Reading a minibinder interface on RskA

The starting design is a 71-residue minibinder with helices and strands, and it has no reliable modelled position on its target, the anti-sigma K factor RskA C-terminal domain-containing protein from Bacillales. All structures and binding effects here are computed, and none is measured.

Target: MVIQASRLQQLQKDEVYQVWLIKDDKPVSAGAFVADEQGNGTVIYKMTEEQRKQKWDTMAITLEPSANNKLPQGDIVLSSAL

Starting design: GPPRKSVAEVRRRLIERAGLSASELDKHVRLMEDENGEVAFVYILRETDEPTPEQLAEKERLHEIFEEIMQ

Here is the predicted structure of the unmutated complex.
Amino acid sequence: MVIQASRLQQLQKDEVYQVWLIKDDKPVSAGAFVADEQGNGTVIYKMTEEQRKQKWDTMAITLEPSANNKLPQGDIVLSSAL
Amino acid sequence: GPPRKSVAEVRRRLIERAGLSASELDKHVRLMEDENGEVAFVYILRETDEPTPEQLAEKERLHEIFEEIMQ
Repeated sequence: MVIQASRLQQLQKDEVYQVWLIKDDKPVSAGAFVADEQGNGTVIYKMTEEQRKQKWDTMAITLEPSANNKLPQGDIVLSSAL
Repeated sequence: GPPRKSVAEVRRRLIERAGLSASELDKHVRLMEDENGEVAFVYILRETDEPTPEQLAEKERLHEIFEEIMQ
């Protein structure tokens, strides 16, 4: 799965944007990225076969103070029904 | 600066300029308002984690059209 988002604010040190796939209010991390100078970011997430077959409810992107979060800690900056 | 554009307006112009149907655009593109009310572009390619050069080129083409609309 490839996800690109635009018009993101510039990040401070150690901050990341983190992508979440959400089903039944349960988030799964789908990778993290930093925004470029133009506010664009791209993440490539290798879905398992089971994840590929699931019907995900929502994709969300949060601004996180650091990488490697297992659950969303920061503000939701974008969200979309899937 | 120019007035803030709505999601509906940006989507209509993107469909028209991309030469796509609404369903073709919606297959991969999501337009939404960010926390400041500005329209954001999200491209989602669910089918692969190894996109072909053609898939990446189509992504960049749509993104460029979006940025032109937002100027």

Each mutant is made from, and compared with, the best design so far. Substitutions are always in the binder, and target residues are labelled as such.

Q: V39K and Y43L alter the binder's second strand, where neither residue has a known partner. Do they tend to improve or spoil predicted binding?

A: They tend to spoil it. The mutant also finds no settled position, so contacts offer no explanation.

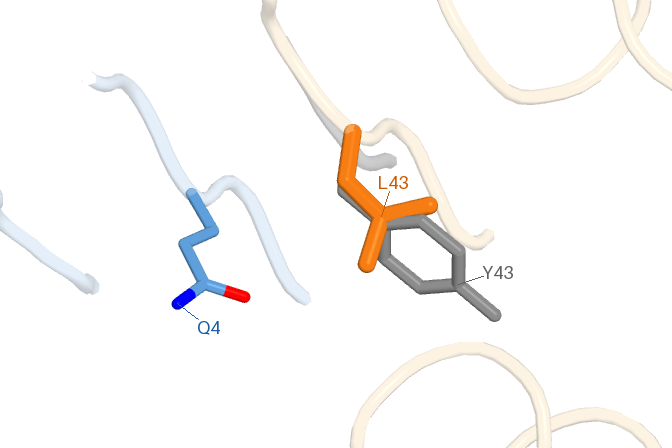
Y43L near target Q4, with the old side chain gray, the new one orange and target residues blue. In every panel, a dashed line is a polar contact in that particular model; a bond that most other predictions lack is treated as absent in the text.

Q: I44 in that strand and K59 in the third helix also lack known partners. Is predicted binding enhanced by I44D with K59A?

A: No, it is essentially unaltered. D44 grazes target M1, V2, I3 and L82, and A59 grazes target Q4, probably too lightly to help.

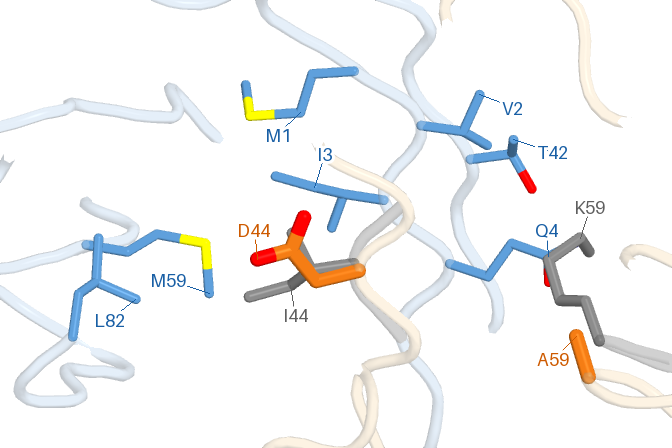
I44D and K59A with target M1, V2, I3, Q4 and L82.

Q: Loop residue E47 has no established contact. Is E47A tolerated without loss of predicted affinity?

A: No, predicted affinity falls. With neither version reliably placed, the cause is unclear.

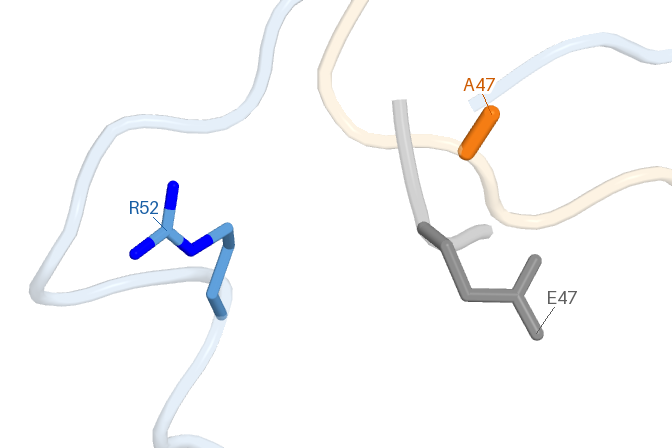
E47A near target R52.

Q: Imagine changing only the still unplaced helix residue K59, making K59M. How does predicted affinity compare?

A: It is higher, and this becomes the best design so far. The binder now docks, with its M59 against target V2 and Q4. Methionine keeps much of lysine's reach without the charge, which plausibly suits a greasy valine neighbor.

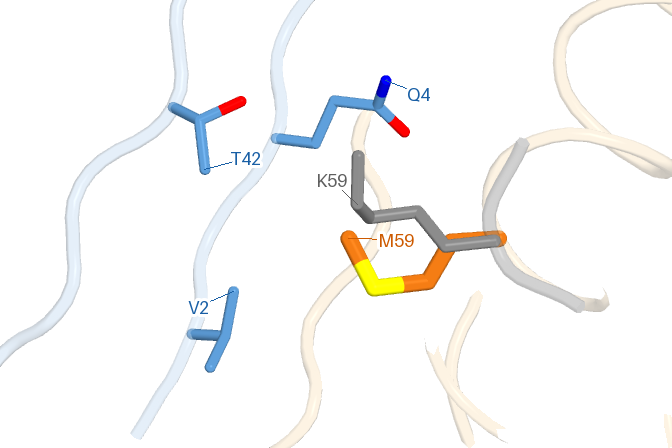
K59M with target V2, Q4 and T42.

Q: First-strand R30 rests on target S80 and hydrogen-bonds to the backbone of target A81, while E47 has a backbone hydrogen bond to target R52. Do R30Y and E47I tend to improve or spoil predicted binding?

A: They tend to spoil it. Y30 lies on target L78 and S80, and I47 pairs backbones with target M1. New packing appears elsewhere, but binder F41 loses a hydrogen bond to target S6, and binder T48 its pairing with target M1. The lost polar contacts may outweigh the packing, though neither substitution can be blamed individually.

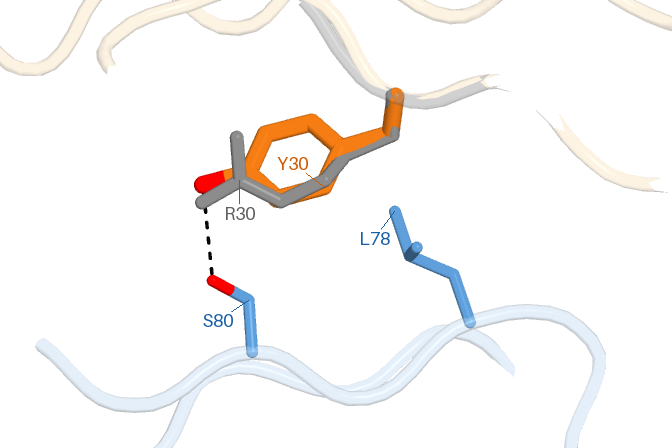
R30Y with target L78 and S80, the old binder overlaid on the new pose.

Q: In the second strand, F41 pairs backbones with target S6, and L45 both pairs with and leans on target V2. Is predicted binding enhanced by F41L with L45Y?

A: No, it is diminished, and the docking becomes uncertain. Side chains can influence backbone pairing through their fit, but either one could be responsible here.

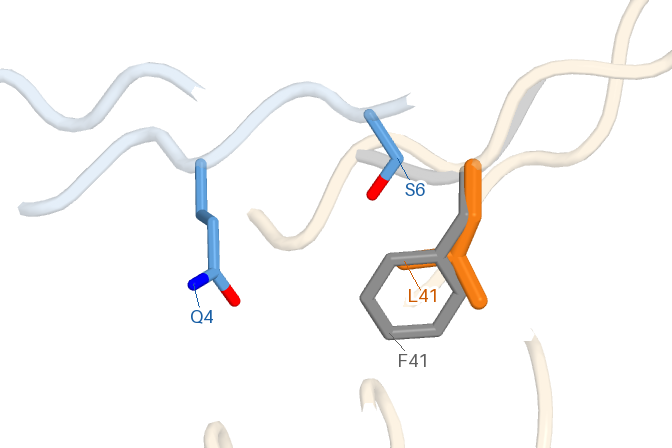
F41L with target Q4 and S6.

Q: Is L45V alone, at that same contact with target V2, tolerated without loss of predicted affinity?

A: No, predicted affinity drops and the binder loses its defined position. Valine generally suits strands, so its shorter, branched shape may simply fit this spot less well in this design.

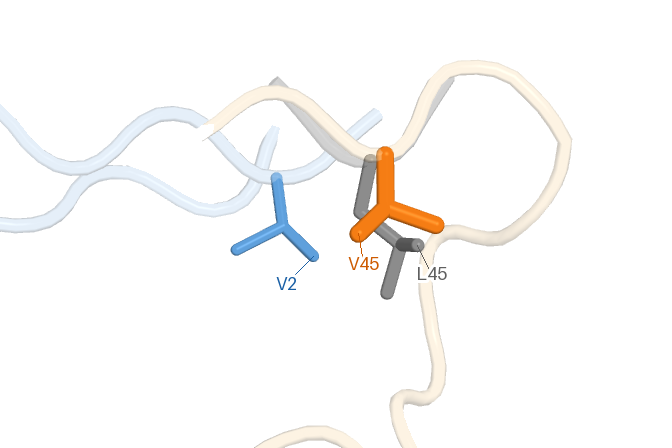
L45V beside target V2.

Q: Second-strand V42 sits against target A5. Imagine a mutant differing only by V42R. How does predicted affinity compare?

A: It is far lower, with no dependable docking left. A long, charged arginine probably cannot be accommodated where a compact valine meets a nonpolar surface.

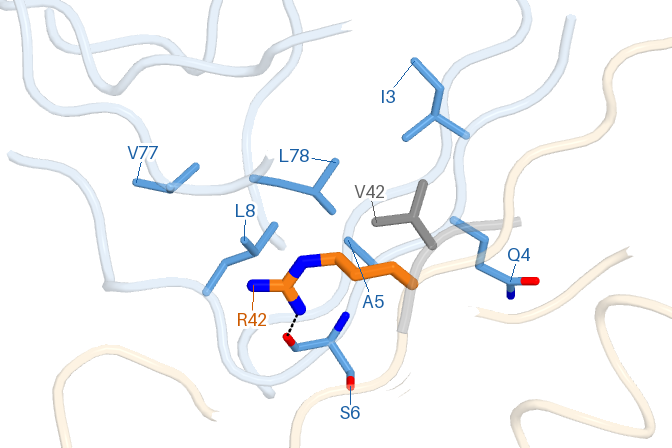
V42R among target I3, A5, L8, V77 and L78.

Q: Binder I44, further along the strand, contacts target M1. Does I44A tend to improve or spoil predicted binding?

A: It tends to spoil it, and the placement turns uncertain. At this stage the interface may depend on the hydrophobic bulk that alanine removes.

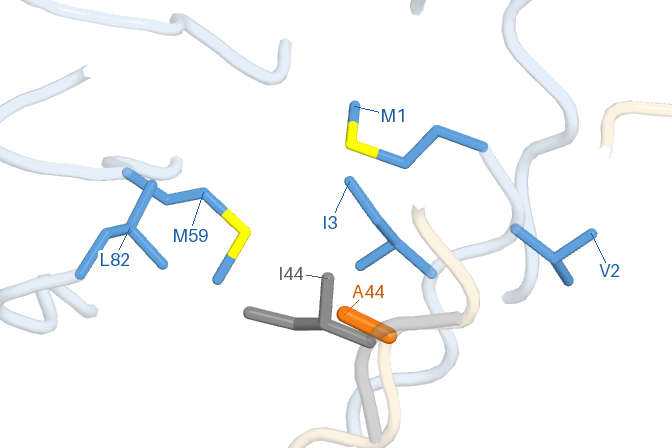
I44A with target M1, I3, M59 and L82.

Q: E47 has its backbone hydrogen bond to target R52. Is predicted binding enhanced by E47S?

A: No, it is greatly diminished, and no clear arrangement remains. A backbone contact does not explain this well. Since the mutants with alanine or isoleucine here also fare worse, glutamate may support the loop's shape or complement the nearby arginine.

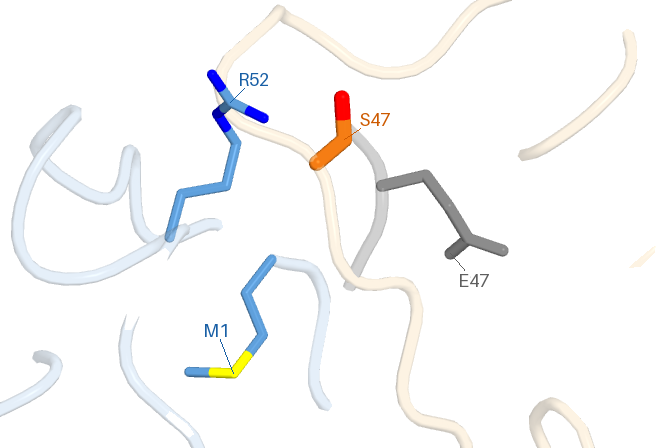
E47S with target M1 and R52.

Q: Loop residue R46 also has a backbone hydrogen bond to target R52, and third-helix M70 brushes target R7. Are R46E and M70L tolerated without loss of predicted affinity?

A: Yes, predicted affinity is about unchanged, and the pair is not kept. E46 settles against target M1 and L70 against target R7. Both sites may be permissive, or the effects may cancel.

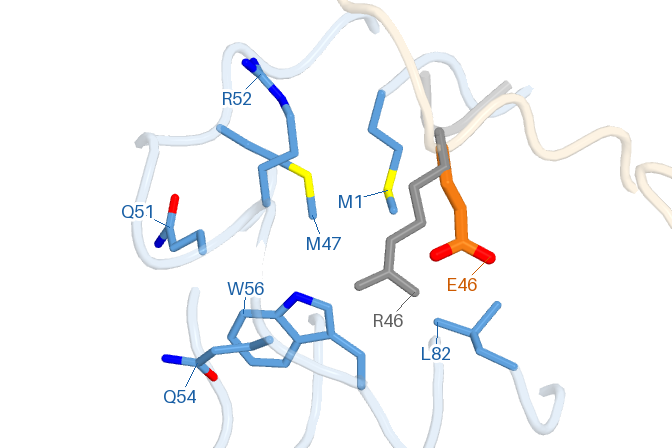
R46E with target M1, R52 and L82.

Q: Third-helix F66 lies against target R7. Imagine only F66A. How does predicted affinity compare?

A: It is comparable. A66 makes no lasting contact, which suggests that the ring contributes little despite touching the target. Phenylalanine stays.

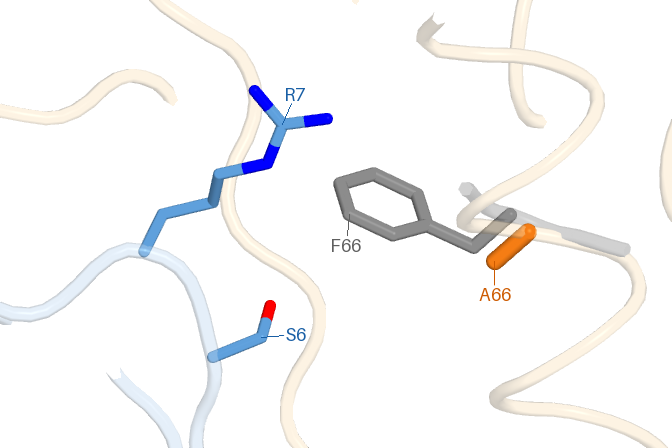
F66A with target S6 and R7.

Q: F41 hydrogen-bonds through the backbone with target S6, and third-helix E67 forms a salt bridge with target R7. Do F41M and E67D tend to improve or spoil predicted binding?

A: They improve it greatly, and both are carried forward. M41 keeps the backbone bonds, while the shorter D67 loses the bridge. Binder V42 gains packing on target M59, binder R46 meets target M1, and binder H63 moves its hydrogen bond from target N40 to Q4. Flexible methionine may let the strand seat better, but this mutant cannot separate the two effects.

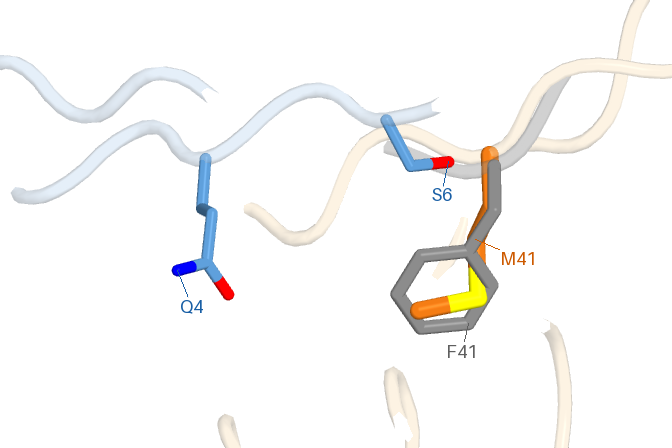
F41M with target Q4 and S6.

Q: Loop residue E35 skims target V77, and third-helix E64 has no persistent partner. Is predicted binding enhanced by E35K with E64D?

A: Yes, it is enhanced, and both join the best design so far. K35 only skims target Q9, and D64 stays out of contact. Elsewhere, binder R30 gains packing on target L78 and a hydrogen bond to target S80, and binder E38 forms a salt bridge with target R7, while binder M32 and A40 lose some packing. The benefit seems indirect and cannot be assigned to either substitution.

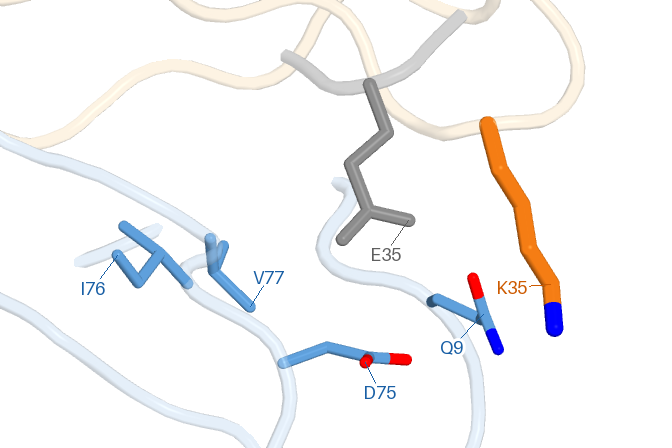
E35K with target Q9, D75 and V77.

Q: Y43 and L45 pair backbones with target Q4 and V2. Are Y43V and L45N tolerated without loss of predicted affinity?

A: Yes, predicted affinity holds about level, and neither is adopted. Both backbone pairings survive. Given the earlier result for L45V, tolerance at position 45 may depend on the particular side chain or on the rest of the interface.

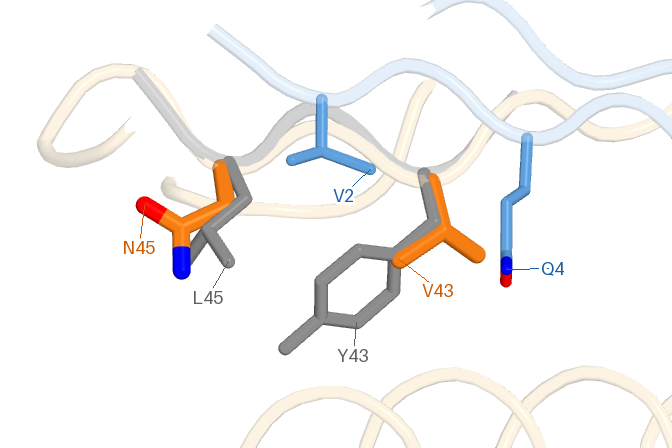
Y43V and L45N with target V2 and Q4.

Q: Second-strand A40 nestles against target R7 and L8, and M70 rests on target R7. Imagine A40Y with M70Y. How does predicted affinity compare?

A: It is lower. Both tyrosines keep those contacts, Y40 adds packing and a hydrogen bond to target V77, and binder V39 gains a backbone hydrogen bond to target R7. Yet binder V42 loses target A5. The extra bulk, from either ring, may push the strand off its seat.

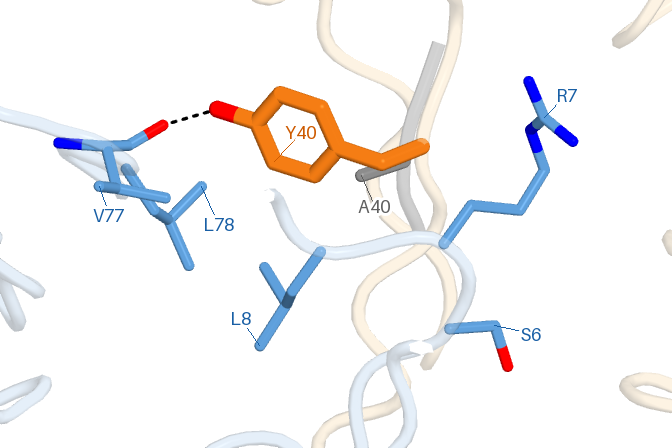
A40Y with target R7, L8, V77 and L78.

Q: D67 has no stable contact with the target. Does D67E tend to improve or spoil predicted binding?

A: It tends to improve it, and it is kept. Glutamate, one carbon longer, restores the salt bridge with target R7, which binder E38 and A40 release. Binder L45 regains packing on target V2, and binder M59 adds a backbone hydrogen bond to target Q4. This reversal suggests that F41M drove the earlier paired gain, although the background now differs.

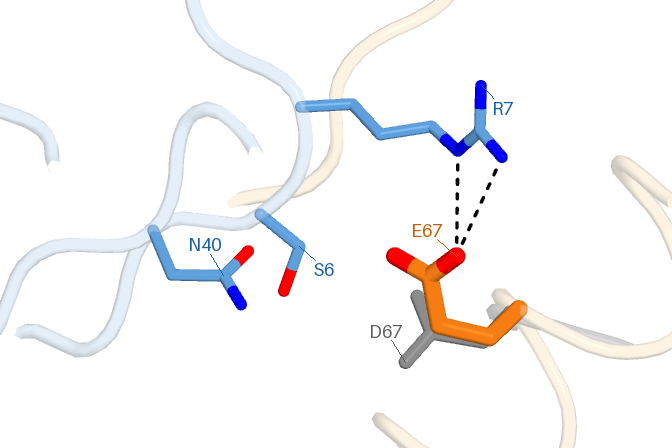
D67E with target S6, R7 and N40.

Q: R30 lies across target L78 and S80 and hydrogen-bonds to the latter. Is predicted binding enhanced by R30F?

A: No, it is diminished. F30 keeps the packing but cannot make the hydrogen bond. Binder I44 picks up target M1 and I3, while binder L45 slips off target V2. As with the tyrosine mutant, a ring seems a poor replacement for arginine's polar tip.

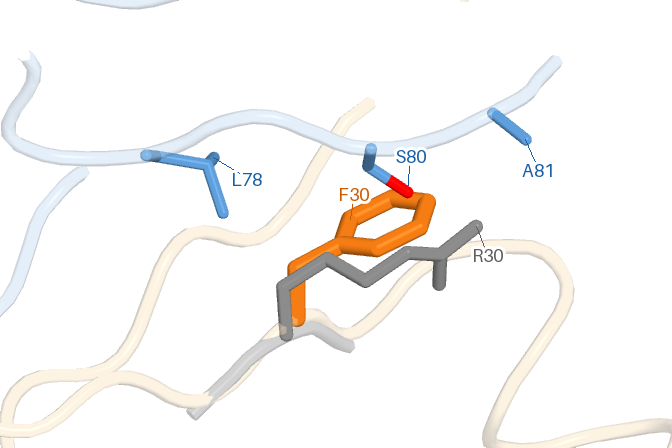
R30F with target L78, S80 and A81.

Q: Binder I44 now rests on target M59. Is I44A tolerated here without loss of predicted affinity?

A: Yes, predicted affinity is about the same, and isoleucine stays. A44 still reaches target M59, though binder L45 loses its packing on target V2. The same substitution hurt earlier, so the improved interface may rely less on this side chain.

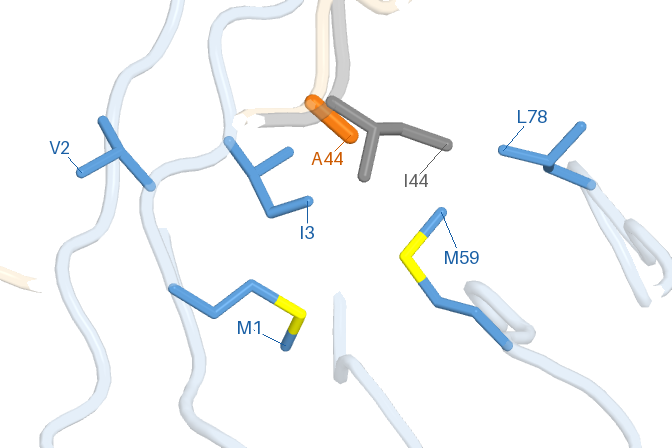
I44A with target M1, I3, M59 and L78.

The best design overall carries E35K, F41M, K59M and E64D, with position 67 back at glutamate. It is predicted to bind far better than the start, through a confidently modelled interface.

Final design: GPPRKSVAEVRRRLIERAGLSASELDKHVRLMEDKNGEVAMVYILRETDEPTPEQLAEMERLHDIFEEIMQ

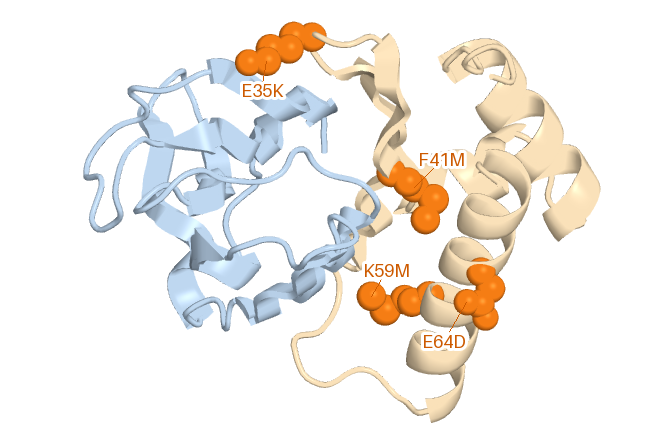
The final complex, with the target pale blue, the binder pale orange and side chains that differ from the start as orange spheres.

The predictions favor a binder that pairs a strand with the target's N-terminal strand. Binder M41, Y43, L45 and the following loop's T48 make backbone bonds to target S6, Q4, V2 and M1. Methionine appears preferable at 41, while 43 and 45 allow some variation in the improved interface. Position 42 calls for a compact hydrophobic side chain against target A5, I61 and L78, and alanine at 40 suits target L8.

Around that strand, the predictions favor methionine at binder 59 over target V2 and Q4, glutamate at 67 to reach target R7, and arginine at 30 to pack on target L78 and hydrogen-bond to target S80. Glutamate at 47 is worth keeping, though its role is unclear. They disfavor arginine at 42, aromatic rings at 30, paired tyrosines at 40 and 70, and trimming positions 44 or 45 while the docking is still fragile.